The surface covered by this nanobody is made of two helical stretches and the loops beside them, with hydrophobic side chains set among polar and charged ones. It belongs to tRNA pseudouridine synthase A from Actinomycetota, and the sequence shown may be one domain of the enzyme.

Target sequence: MIRLRVYLAYDGSGFHGWACQMDARSVQSEIENTIGALIHQLDLPTIVAGRTDAGVHARAQVFHFDIARNHPQMNKLTAERINKALPGDIRIHKIEEAPYGFDARFSALWREYTYTICDDPTGPTPLHRHEVFAWPVSLDIDKLNEASQCLIGVHDFFAFCKEKPKTTTIREVQRLEWHRNKDNYVVMTIRADAFCYSMVRSIVGALLPIGDGRRPVTWTQHLLSQESKISHIQTMQAFPLVLERVGYPPDKELFARQSETRARRG

Starting nanobody: ELQLVESGGGLVQAGGSLTVSCAASGFTISRYVTGWSRQAPGKERELVAYIFVSGATDYEDTVKGRFTISRDNAKNTLYLQMNSLKPEDTAMYYCARLLNSDGRYVYWGQGTQVTVSG

Structure prediction before any mutation:
């Protein structure tokens, strides 16, 4: 058996998320069905670095699957051939033999997302309406960045998890910052070792009232200290959210990283 | 209710041609990977030809150049044009829709028999 590592992008608007579902279109099912049919192997389990919610996009997602080294259809497993078969809203950037010890989910050091907001009262140009959230009140970038500081580091993010994972809500946020891009849109960038369900969209929902003046900068510290879920956090819309990149350690450290991650997450 | 109904099978002399069709109901064929598999007596079912959501096609090596898969989205119908038929093409031909990996991988039709003599 060899492991193939796959890098891809997708427009998430036509999907009910990454994960397979019985009655809904998913990125996972499109991938597994397409590759499975190409190689005549109809049961093709994949493991993904980050399961994206319904409507969330990916610029650089990663998954892997295992295949026999001498598989008769191995020559069909090229980005060109797979892309010819895939629907237009999924694109393979690269497919290659993974180095020893690689696991797309458990070898990853971090996932990085952006969330894009237009706070101009006239809204974003219609051409960006599917990727940029319209916010009717001016946002204070300095306050957003100040409020974000207490979320950086290792914390229990229980208040920001829409559904509790099986193991833990403790995560390490490595980067959380806000800036204006060339279109003057407000962009949040967040990087963490992993995220719980809807965590990024809930963080945005908690910080936006701080940015528009409705909550004090200390509000995020208050939310972190809560032992029960607070119903005041709005989980923001999915369409402005993009998985930008997944980070992995050097090849020689992949197996050790995988073992460490499995021990922490169960 | 999801249904796949094959038709058009029959007896054909070697070197001849035949078209089989599959009428689908309960789902839109252009939204799924769909195609044809076949099973000869005493053999395992094998993939023959598939058409992907993009409209791209793929063929099993021994039928490539002889068989053509197509679909008519307005009629929600899948076709397999089989030319230059050989006795080894004799099989039950099944229409299929692929599913995700979660518990159910393929919906199959009842099949249509193709028999190549000579």
């Amino acid at each position: 058996m060899i492991r193939l590592r796959v890098y891809l992008a997708y427009d998430g608007s036509g999907f009910h998320g990454w994960a397979c579902q019985m009655d809904a279109r998913s990125v996972q099912s499109e991938i597994e069905n397409t590759i499975g049919a190409l190689i005549h192997q109809l049961d093709l389990p994949t493991i993904v670095a980050g399961r994206t919610d319904a409507g969330v996009h990916a610029r650089a997602q990663v998954f892997h699957f295992d295949i026999a080294r001498n598989h008769p259809q191995m020559n069909k497993l090229t980005a060109e051939r797979i892309n010819k078969a895939l629907p237009g809203d999924i694109r393979i950037h690269k497919i290659e033999e993974a180095p020893y010890g690689f696991d797309a989910r458990f070898s990853a050091l971090w996932r990085e997302y952006t969330y894009t907001i237009c706070d101009d009262p006239t809204g974003p140009t219609p051409l960006h309406r599917h990727e940029v959230f319209a916010w009717p009140v001016s946002l204070d970038i300095d306050k957003l960045n100040e409020a974000s500081q207490c979320l950086i580091g290792v914390h229990d993010f229980f208040a920001f998890c829409k559904e509790k994972p099986k193991t833990t809500t403790i995560r390490e946020v490595q980067r959380l910052e806000w800036h204006r891009n060339k279109d003057n849109y407000v962009v949040m960038t967040i990087r963490a070792d992993a995220f719980c369900y809807s965590m990024v969209r809930s963080i945005v929902g908690a910080l936006l009232p701080i940015g528009d003046g409705r909550r004090p900068v200390t509000w995020t510290q208050h939310l972190l200290s809560q032992e029960s879920k607070i119903s005041h956090i709005q989980t923001m819309q999915a369409f402005p959210l993009v998985l930008e990149r997944v980070g992995y350690p050097p090849d020689k450290e992949l197996f050790a990283r995988q073992s460490e991650t499995r021990a922490r997450r169960g | 209710e999801l249904q796949l109904v094959e038709s058009g099978g029959g007896l054909v002399q070697a070197g001849g041609s035949l078209t089989v069709s599959c009428a689908a109901s309960g789902f839109t064929i252009s939204r799924y990977v769909t195609g044809w598999s076949r099973q000869a007596p005493g053999k395992e079912r094998e993939l023959v030809a598939y058409i992907f959501v993009s409209g791209a096609t793929d063929y099993e090596d021994t039928v490539k150049g002889r068989f053509t898969i197509s679909r008519d989205n307005a009629k929600n119908t899948l076709y397999l044009q089989m030319n230059s038929l050989k006795p080894e093409d004799t099989a039950m031909y099944y229409c299929a829709r692929l599913l995700n990996s979660d518990g159910r991988y393929v919906y199959w039709g009842q099949g249509t028999q193709v028999t190549v003599s000579g």

All structures and binding effects here are computed, and none has been checked by experiment. Numbering runs sequentially along each chain and follows no antibody scheme. Each variant is made from the template, meaning the best design so far, and compared with it.

What happens with N100R, which puts a long, positive side chain in the binder's CDR3? Predicted affinity is higher, and the variant becomes the template. Asn100 rests against the target's Ser29, whereas Arg100 hydrogen-bonds through its backbone to the target's Asn33. Since that bond uses the main chain, arginine may act by changing how the loop sits.

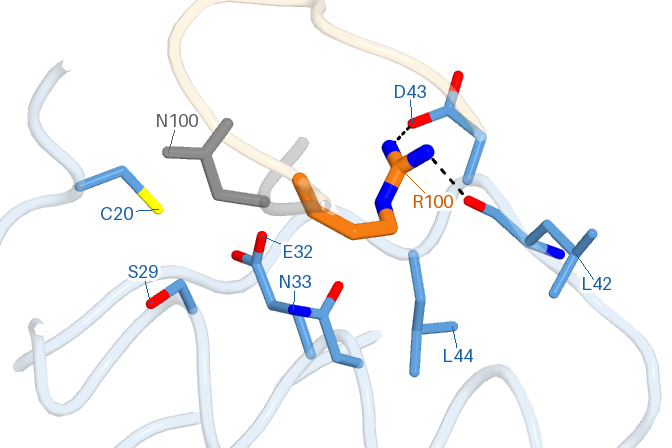
N100R near Ser29 and Asn33, with the old side chain gray, the new one orange and target residues blue. These views use one predicted model apiece and draw its polar contacts as dashes; the text follows the consensus of the predictions, so the two can differ.

How does L99E + R100N fare, adding an acid to CDR3 while restoring the asparagine? The prediction is about level, so the template stays. Binder position 99 only grazes the target's Asn33 either way, and position 100 trades its backbone bond for contact with target Cys20 and Ser29. These contacts do not explain why giving up arginine costs nothing here.

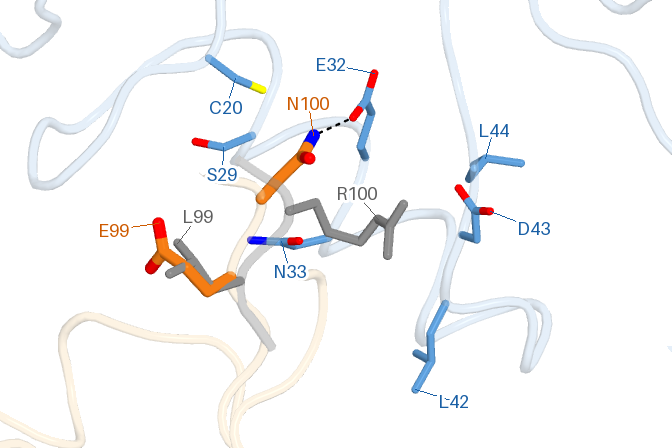
L99E + R100N, with target Cys20, Ser29 and Asn33.

Can CDR1 take a proline, as in V33P? The swap is expected to hurt badly and is dropped. The binder's Val33 lies against the target's Asn33, but the variant cannot be placed reliably on the target. Proline restricts the backbone and lacks an amide hydrogen, so it may distort this end of the loop.

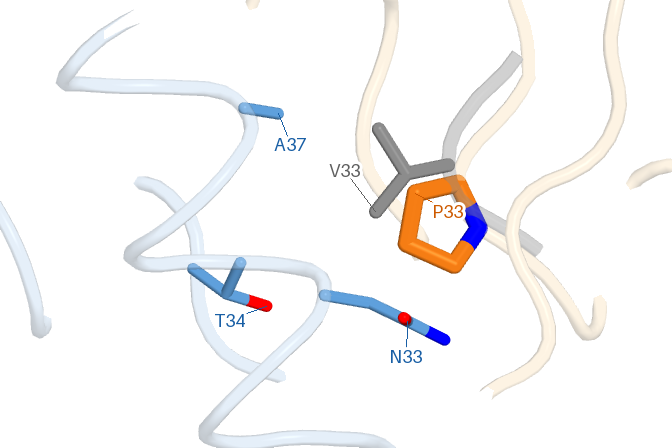
V33P beside target Asn33, Thr34 and Ala37.

What about S54I, which replaces a CDR2 hydroxyl with a branched hydrocarbon? It comes out far behind in the prediction. The template's Ser54 touches target Ala85 and hydrogen-bonds to the backbone of Lys84 and Ala85. The variant yields no trustworthy complex, plausibly because isoleucine is bulkier and its side chain cannot make those bonds.

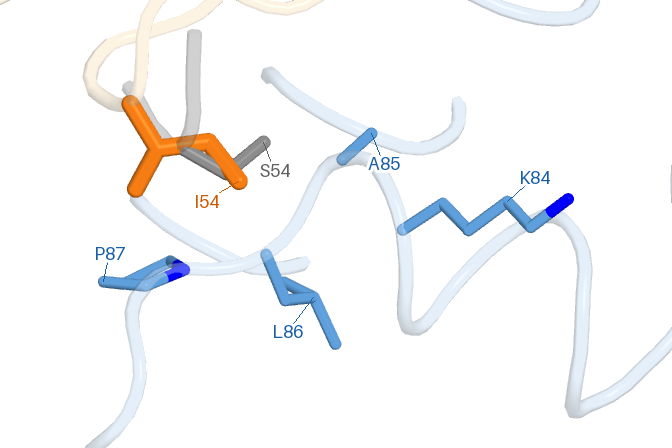
S54I next to the target segment from Lys84 to Pro87.

Does a negative charge suit CDR2, as in A56D? This swap is expected to help, and it joins the template. Ala56 simply touches the target's Lys84, while Asp56 keeps that contact and forms salt bridges with both Lys84 and Arg81. An acid probably complements this positive part of the target helix.

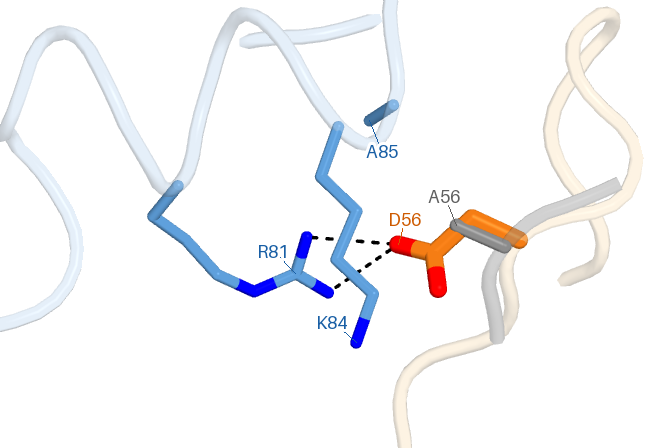
A56D with target Arg81, Lys84 and Ala85.

What follows from F52A + L99N, removing a CDR2 ring and making a CDR3 residue polar? Predicted affinity is much lower, with no dependable binding mode, and neither swap is kept. The binder's Phe52 sits against target Thr34, Ala37, Leu38 and Ala85, while its Leu99 hardly reaches the target. The missing ring is the likelier cause, though the pair cannot establish that.

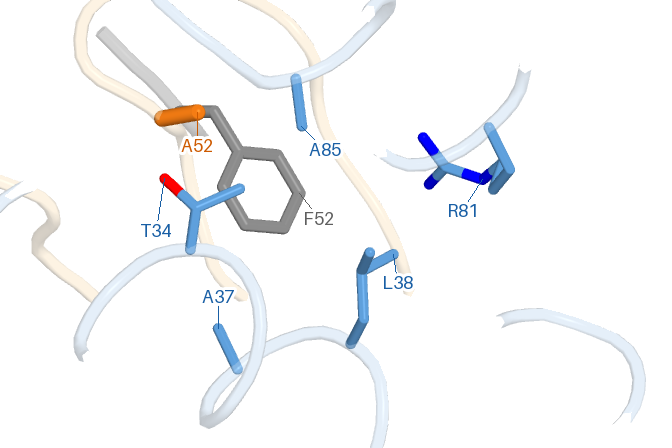
F52A among target Thr34, Ala37, Leu38 and Ala85.

How does CDR3 respond to L99G + S101T, which removes one side chain and adds a methyl to another? The variant comes out ahead in the prediction, and both swaps carry forward. Contacts remain faint: binder position 99 still brushes target Asn33, and position 101 shifts from target Cys20 to Met22. Glycine may let the loop bend more favorably, but the contacts alone give no explanation.

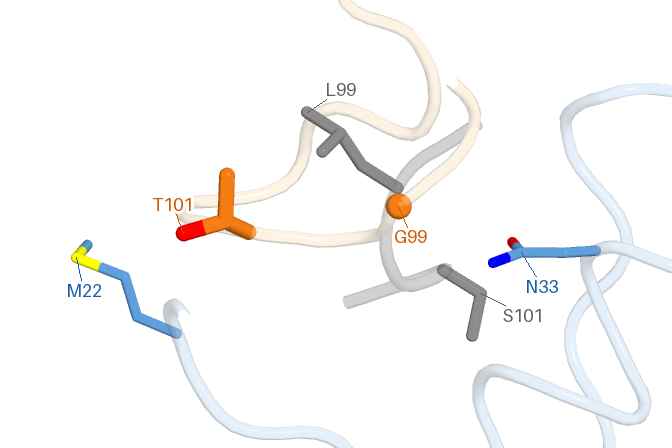
L99G + S101T near target Met22 and Asn33, with the old binder laid onto the new pose.

What does D102P do, putting a rigid ring in place of a CDR3 acid? Predicted affinity rises, making this the template. Asp102 only skims target Met22, whereas Pro102 settles against Cys20 and Gln21. Elsewhere, the binder's Arg97 gains a salt bridge with target Asp23, and its Arg100 bonds to the same residue backbone to backbone, although it also nears the target's positive Arg25. Proline may hold CDR3 in a shape that matches this target loop.

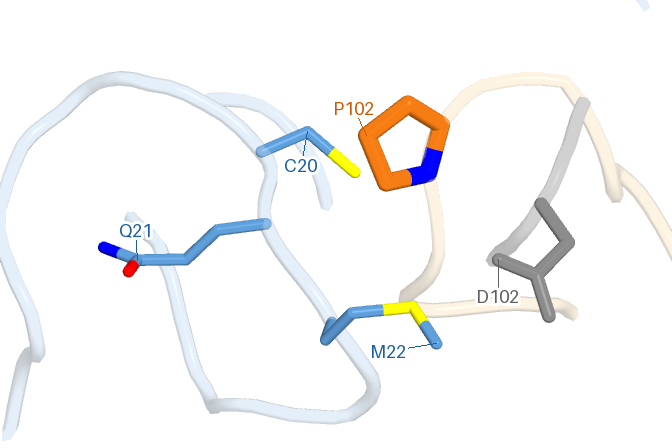
D102P by target Cys20, Gln21 and Met22, with the old binder laid onto the new pose.

What if leucine returns to CDR3 through G99L? That is expected to hurt, so glycine stays. Both residues make a backbone hydrogen bond to target Asn33, but with leucine the binder's Arg97, Arg100 and Thr101 all lose their bonds to target Asp23. This suggests that glycine matters for the loop shape it allows.

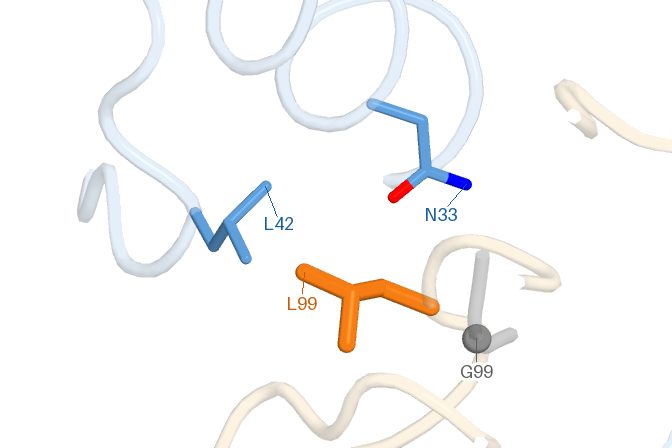
G99L with target Asn33 and Leu42.

Would a large aromatic group serve in CDR3, as in T101W? The variant falls behind in the prediction and is set aside. Thr101 touches target Met22 and hydrogen-bonds to the Asp23 backbone. Tryptophan lies against Gln21 and Met22 but lacks that bond. The binder also loses the links from Arg97 and Arg100 to Asp23 and from Pro102 to Gln21, so the ring may be displacing its neighbors.

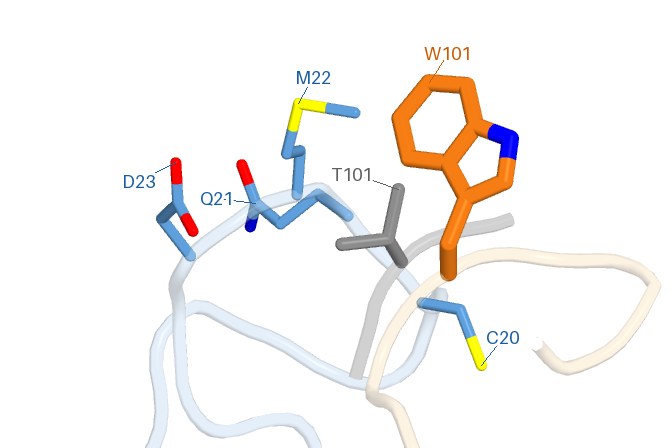
T101W along the target loop from Cys20 to Asp23.

Where does Y105R land, exchanging a CDR3 aromatic for a positive charge? Predicted affinity is essentially unchanged, and the template keeps tyrosine. Tyr105 contacts target Leu42 and Asp43 and hydrogen-bonds to the latter, while arginine forms a salt bridge with target Glu32 instead. The new bridge may offset the losses, which include binder Val33's contact with Asn33 and binder Arg100's bond to Asp23.

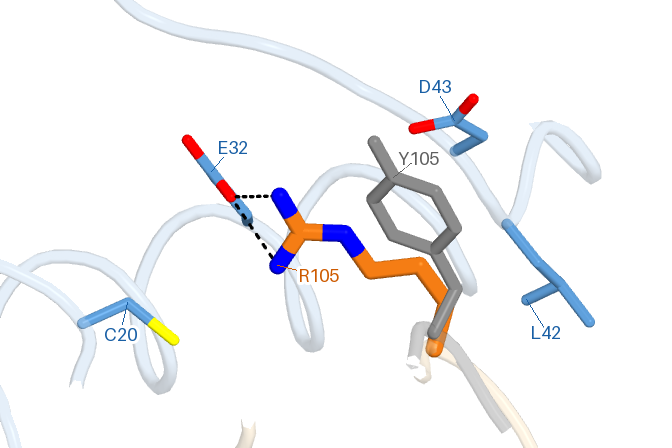
Y105R with target Glu32, Leu42 and Asp43.

Can a smaller hydrophobic residue stand in at CDR2, as in F52L? The prediction puts this variant far behind, with no reliable placement on the target. Here the swap of Phe52 is isolated. Leucine is also nonpolar, so the ring's size and flat shape are probably what let it span target Thr34, Ala37, Leu38 and Ala85.

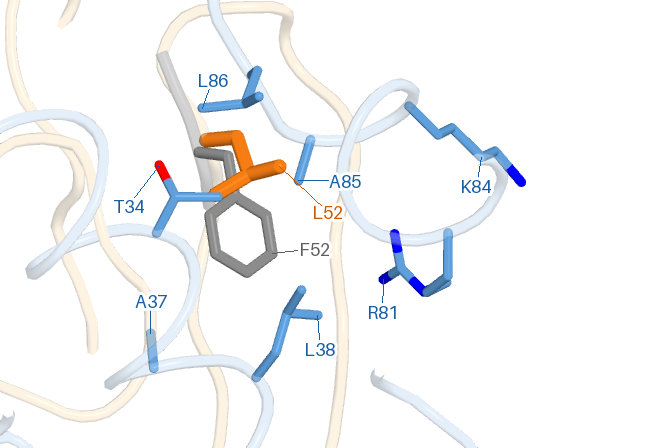
F52L laid onto the earlier design's pose, near target Thr34, Ala37, Leu38 and Ala85.

What comes of D58M, which makes a CDR2 acid nonpolar? Predicted affinity is lower, so aspartate remains. Asp58 touches target Leu38 and forms salt bridges with Lys76 and Arg81, whereas methionine leans on target His40. The binder's CDR3 also loses hydrogen bonds to target Asp23 and Asp43. The charge pairs may help position the whole nanobody.

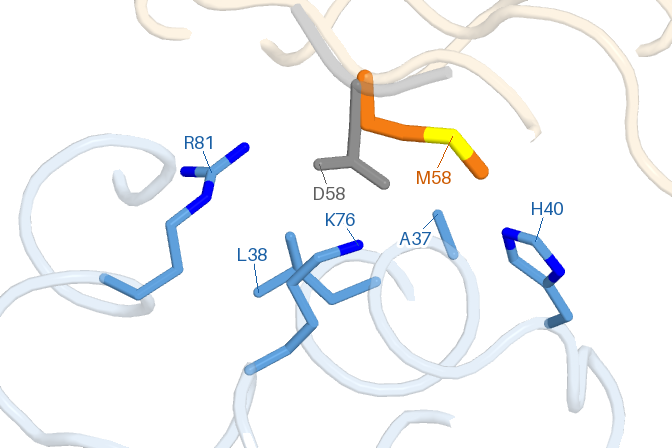
D58M with target Leu38, His40, Lys76 and Arg81.

How about S54T, which keeps the CDR2 hydroxyl and adds a methyl? It ties with the template in the prediction, and serine is retained. Threonine still hydrogen-bonds to the backbone of target Lys84, though the Ala85 contacts go, as does binder Val33's contact with Asn33. Set beside isoleucine, this suggests that the site favors a small side chain with a hydroxyl.

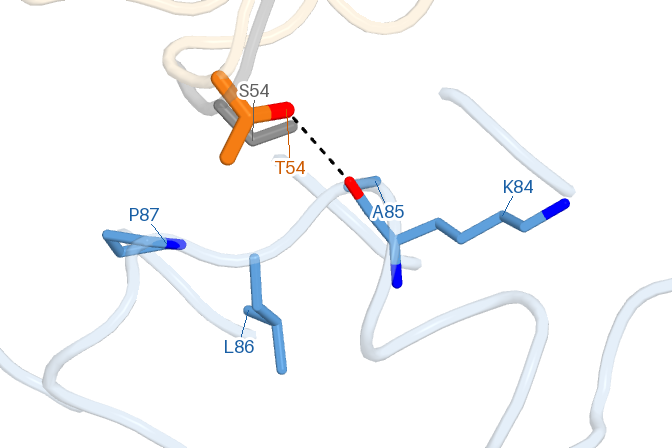
S54T beside target Lys84 and Ala85.

What is the effect of V33D + D58R, adding a charge in CDR1 and reversing one in CDR2? The pair is expected to hurt severely, and no convincing complex emerges. Arg58 would face target Lys76 and Arg81, the positive partners of Asp58, while Asp33 would put a charge where valine meets target Asn33. Either swap or both could be responsible.

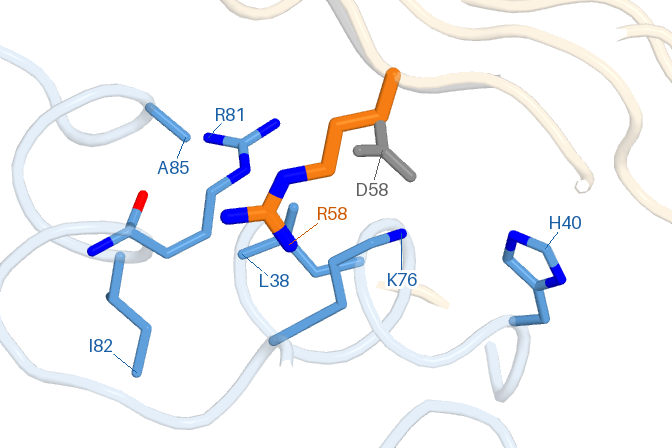
D58R laid onto the earlier design's pose, near target Leu38, Lys76 and Arg81.

Does the length of a CDR2 acid matter, as in D56E? Predicted affinity holds about steady, and the template is unchanged. Glutamate rests against target Lys84 and Ala85 without aspartate's salt bridges to Arg81 and Lys84. The advantage over alanine may therefore come from having negative charge nearby, or from fuller contact, more than from those particular bridges.

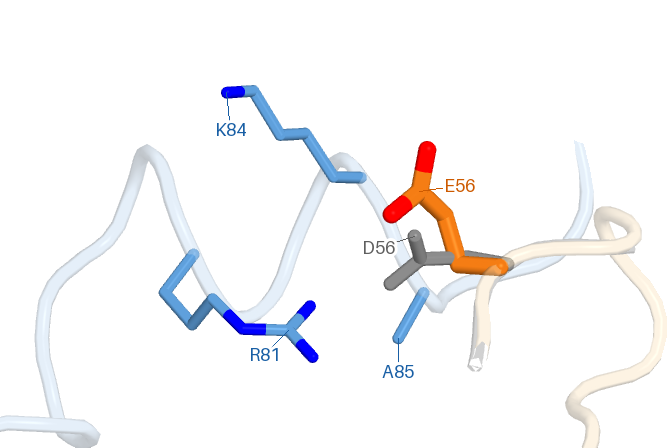
D56E with target Arg81, Lys84 and Ala85.

How does R97L fare, placing a hydrophobic residue at the base of CDR3? It comes out behind in the prediction. Arg97 forms a salt bridge with target Asp23, while leucine finds no lasting partner. The binder's Leu98 gains a backbone bond to target Asn33, but its Arg100 and Thr101 lose their bonds to Asp23, and its Tyr105 loses one to Asp43. The bridge seems to steady the surrounding loop.

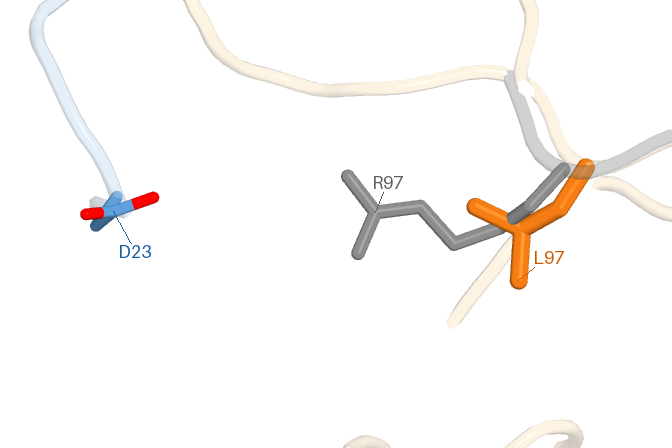
R97L with target Asp23.

The best design overall carries A56D + L99G + N100R + S101T + D102P. Its predicted affinity is far higher than that of the starting nanobody, and its interface is modeled with confidence.

Final nanobody: ELQLVESGGGLVQAGGSLTVSCAASGFTISRYVTGWSRQAPGKERELVAYIFVSGDTDYEDTVKGRFTISRDNAKNTLYLQMNSLKPEDTAMYYCARLGRTPGRYVYWGQGTQVTVSG

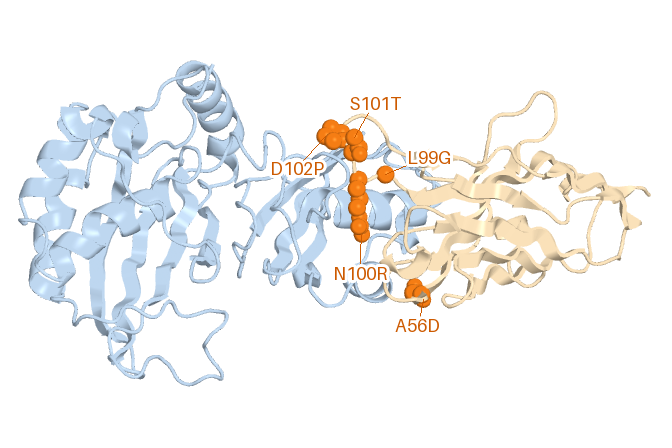
The final complex, with the target pale blue, the binder pale orange and side chains that differ from the start as orange spheres.

Against this target, the predictions favor a CDR2 that fits the helices closely. That means the broad ring of Phe52 on the patch around target Ala37, Leu38 and Ala85, and serine or threonine at binder position 54 to bond with the target backbone. Acids suit binder positions 56 and 58, opposite target Lys76, Arg81 and Lys84, and either aspartate or glutamate serves at 56.

In CDR3, they favor a loop shaped to meet target Cys20 through Asp23, with positive Arg97, minimal Gly99, small hydrogen-bonding Thr101 and rigid Pro102. Arg100 ends up in a salt bridge with target Glu30, though the evidence for needing it is mixed, and binder position 105 accepts tyrosine or arginine.

The predictions argue most strongly against a smaller residue at binder position 52, isoleucine at 54, proline in place of Val33, and aspartate at 33 combined with arginine at 58. They also disfavor added bulk at 99 or 101 and nonpolar replacements for Asp58 or Arg97, each of which costs modeled bonds beyond the swapped residue itself.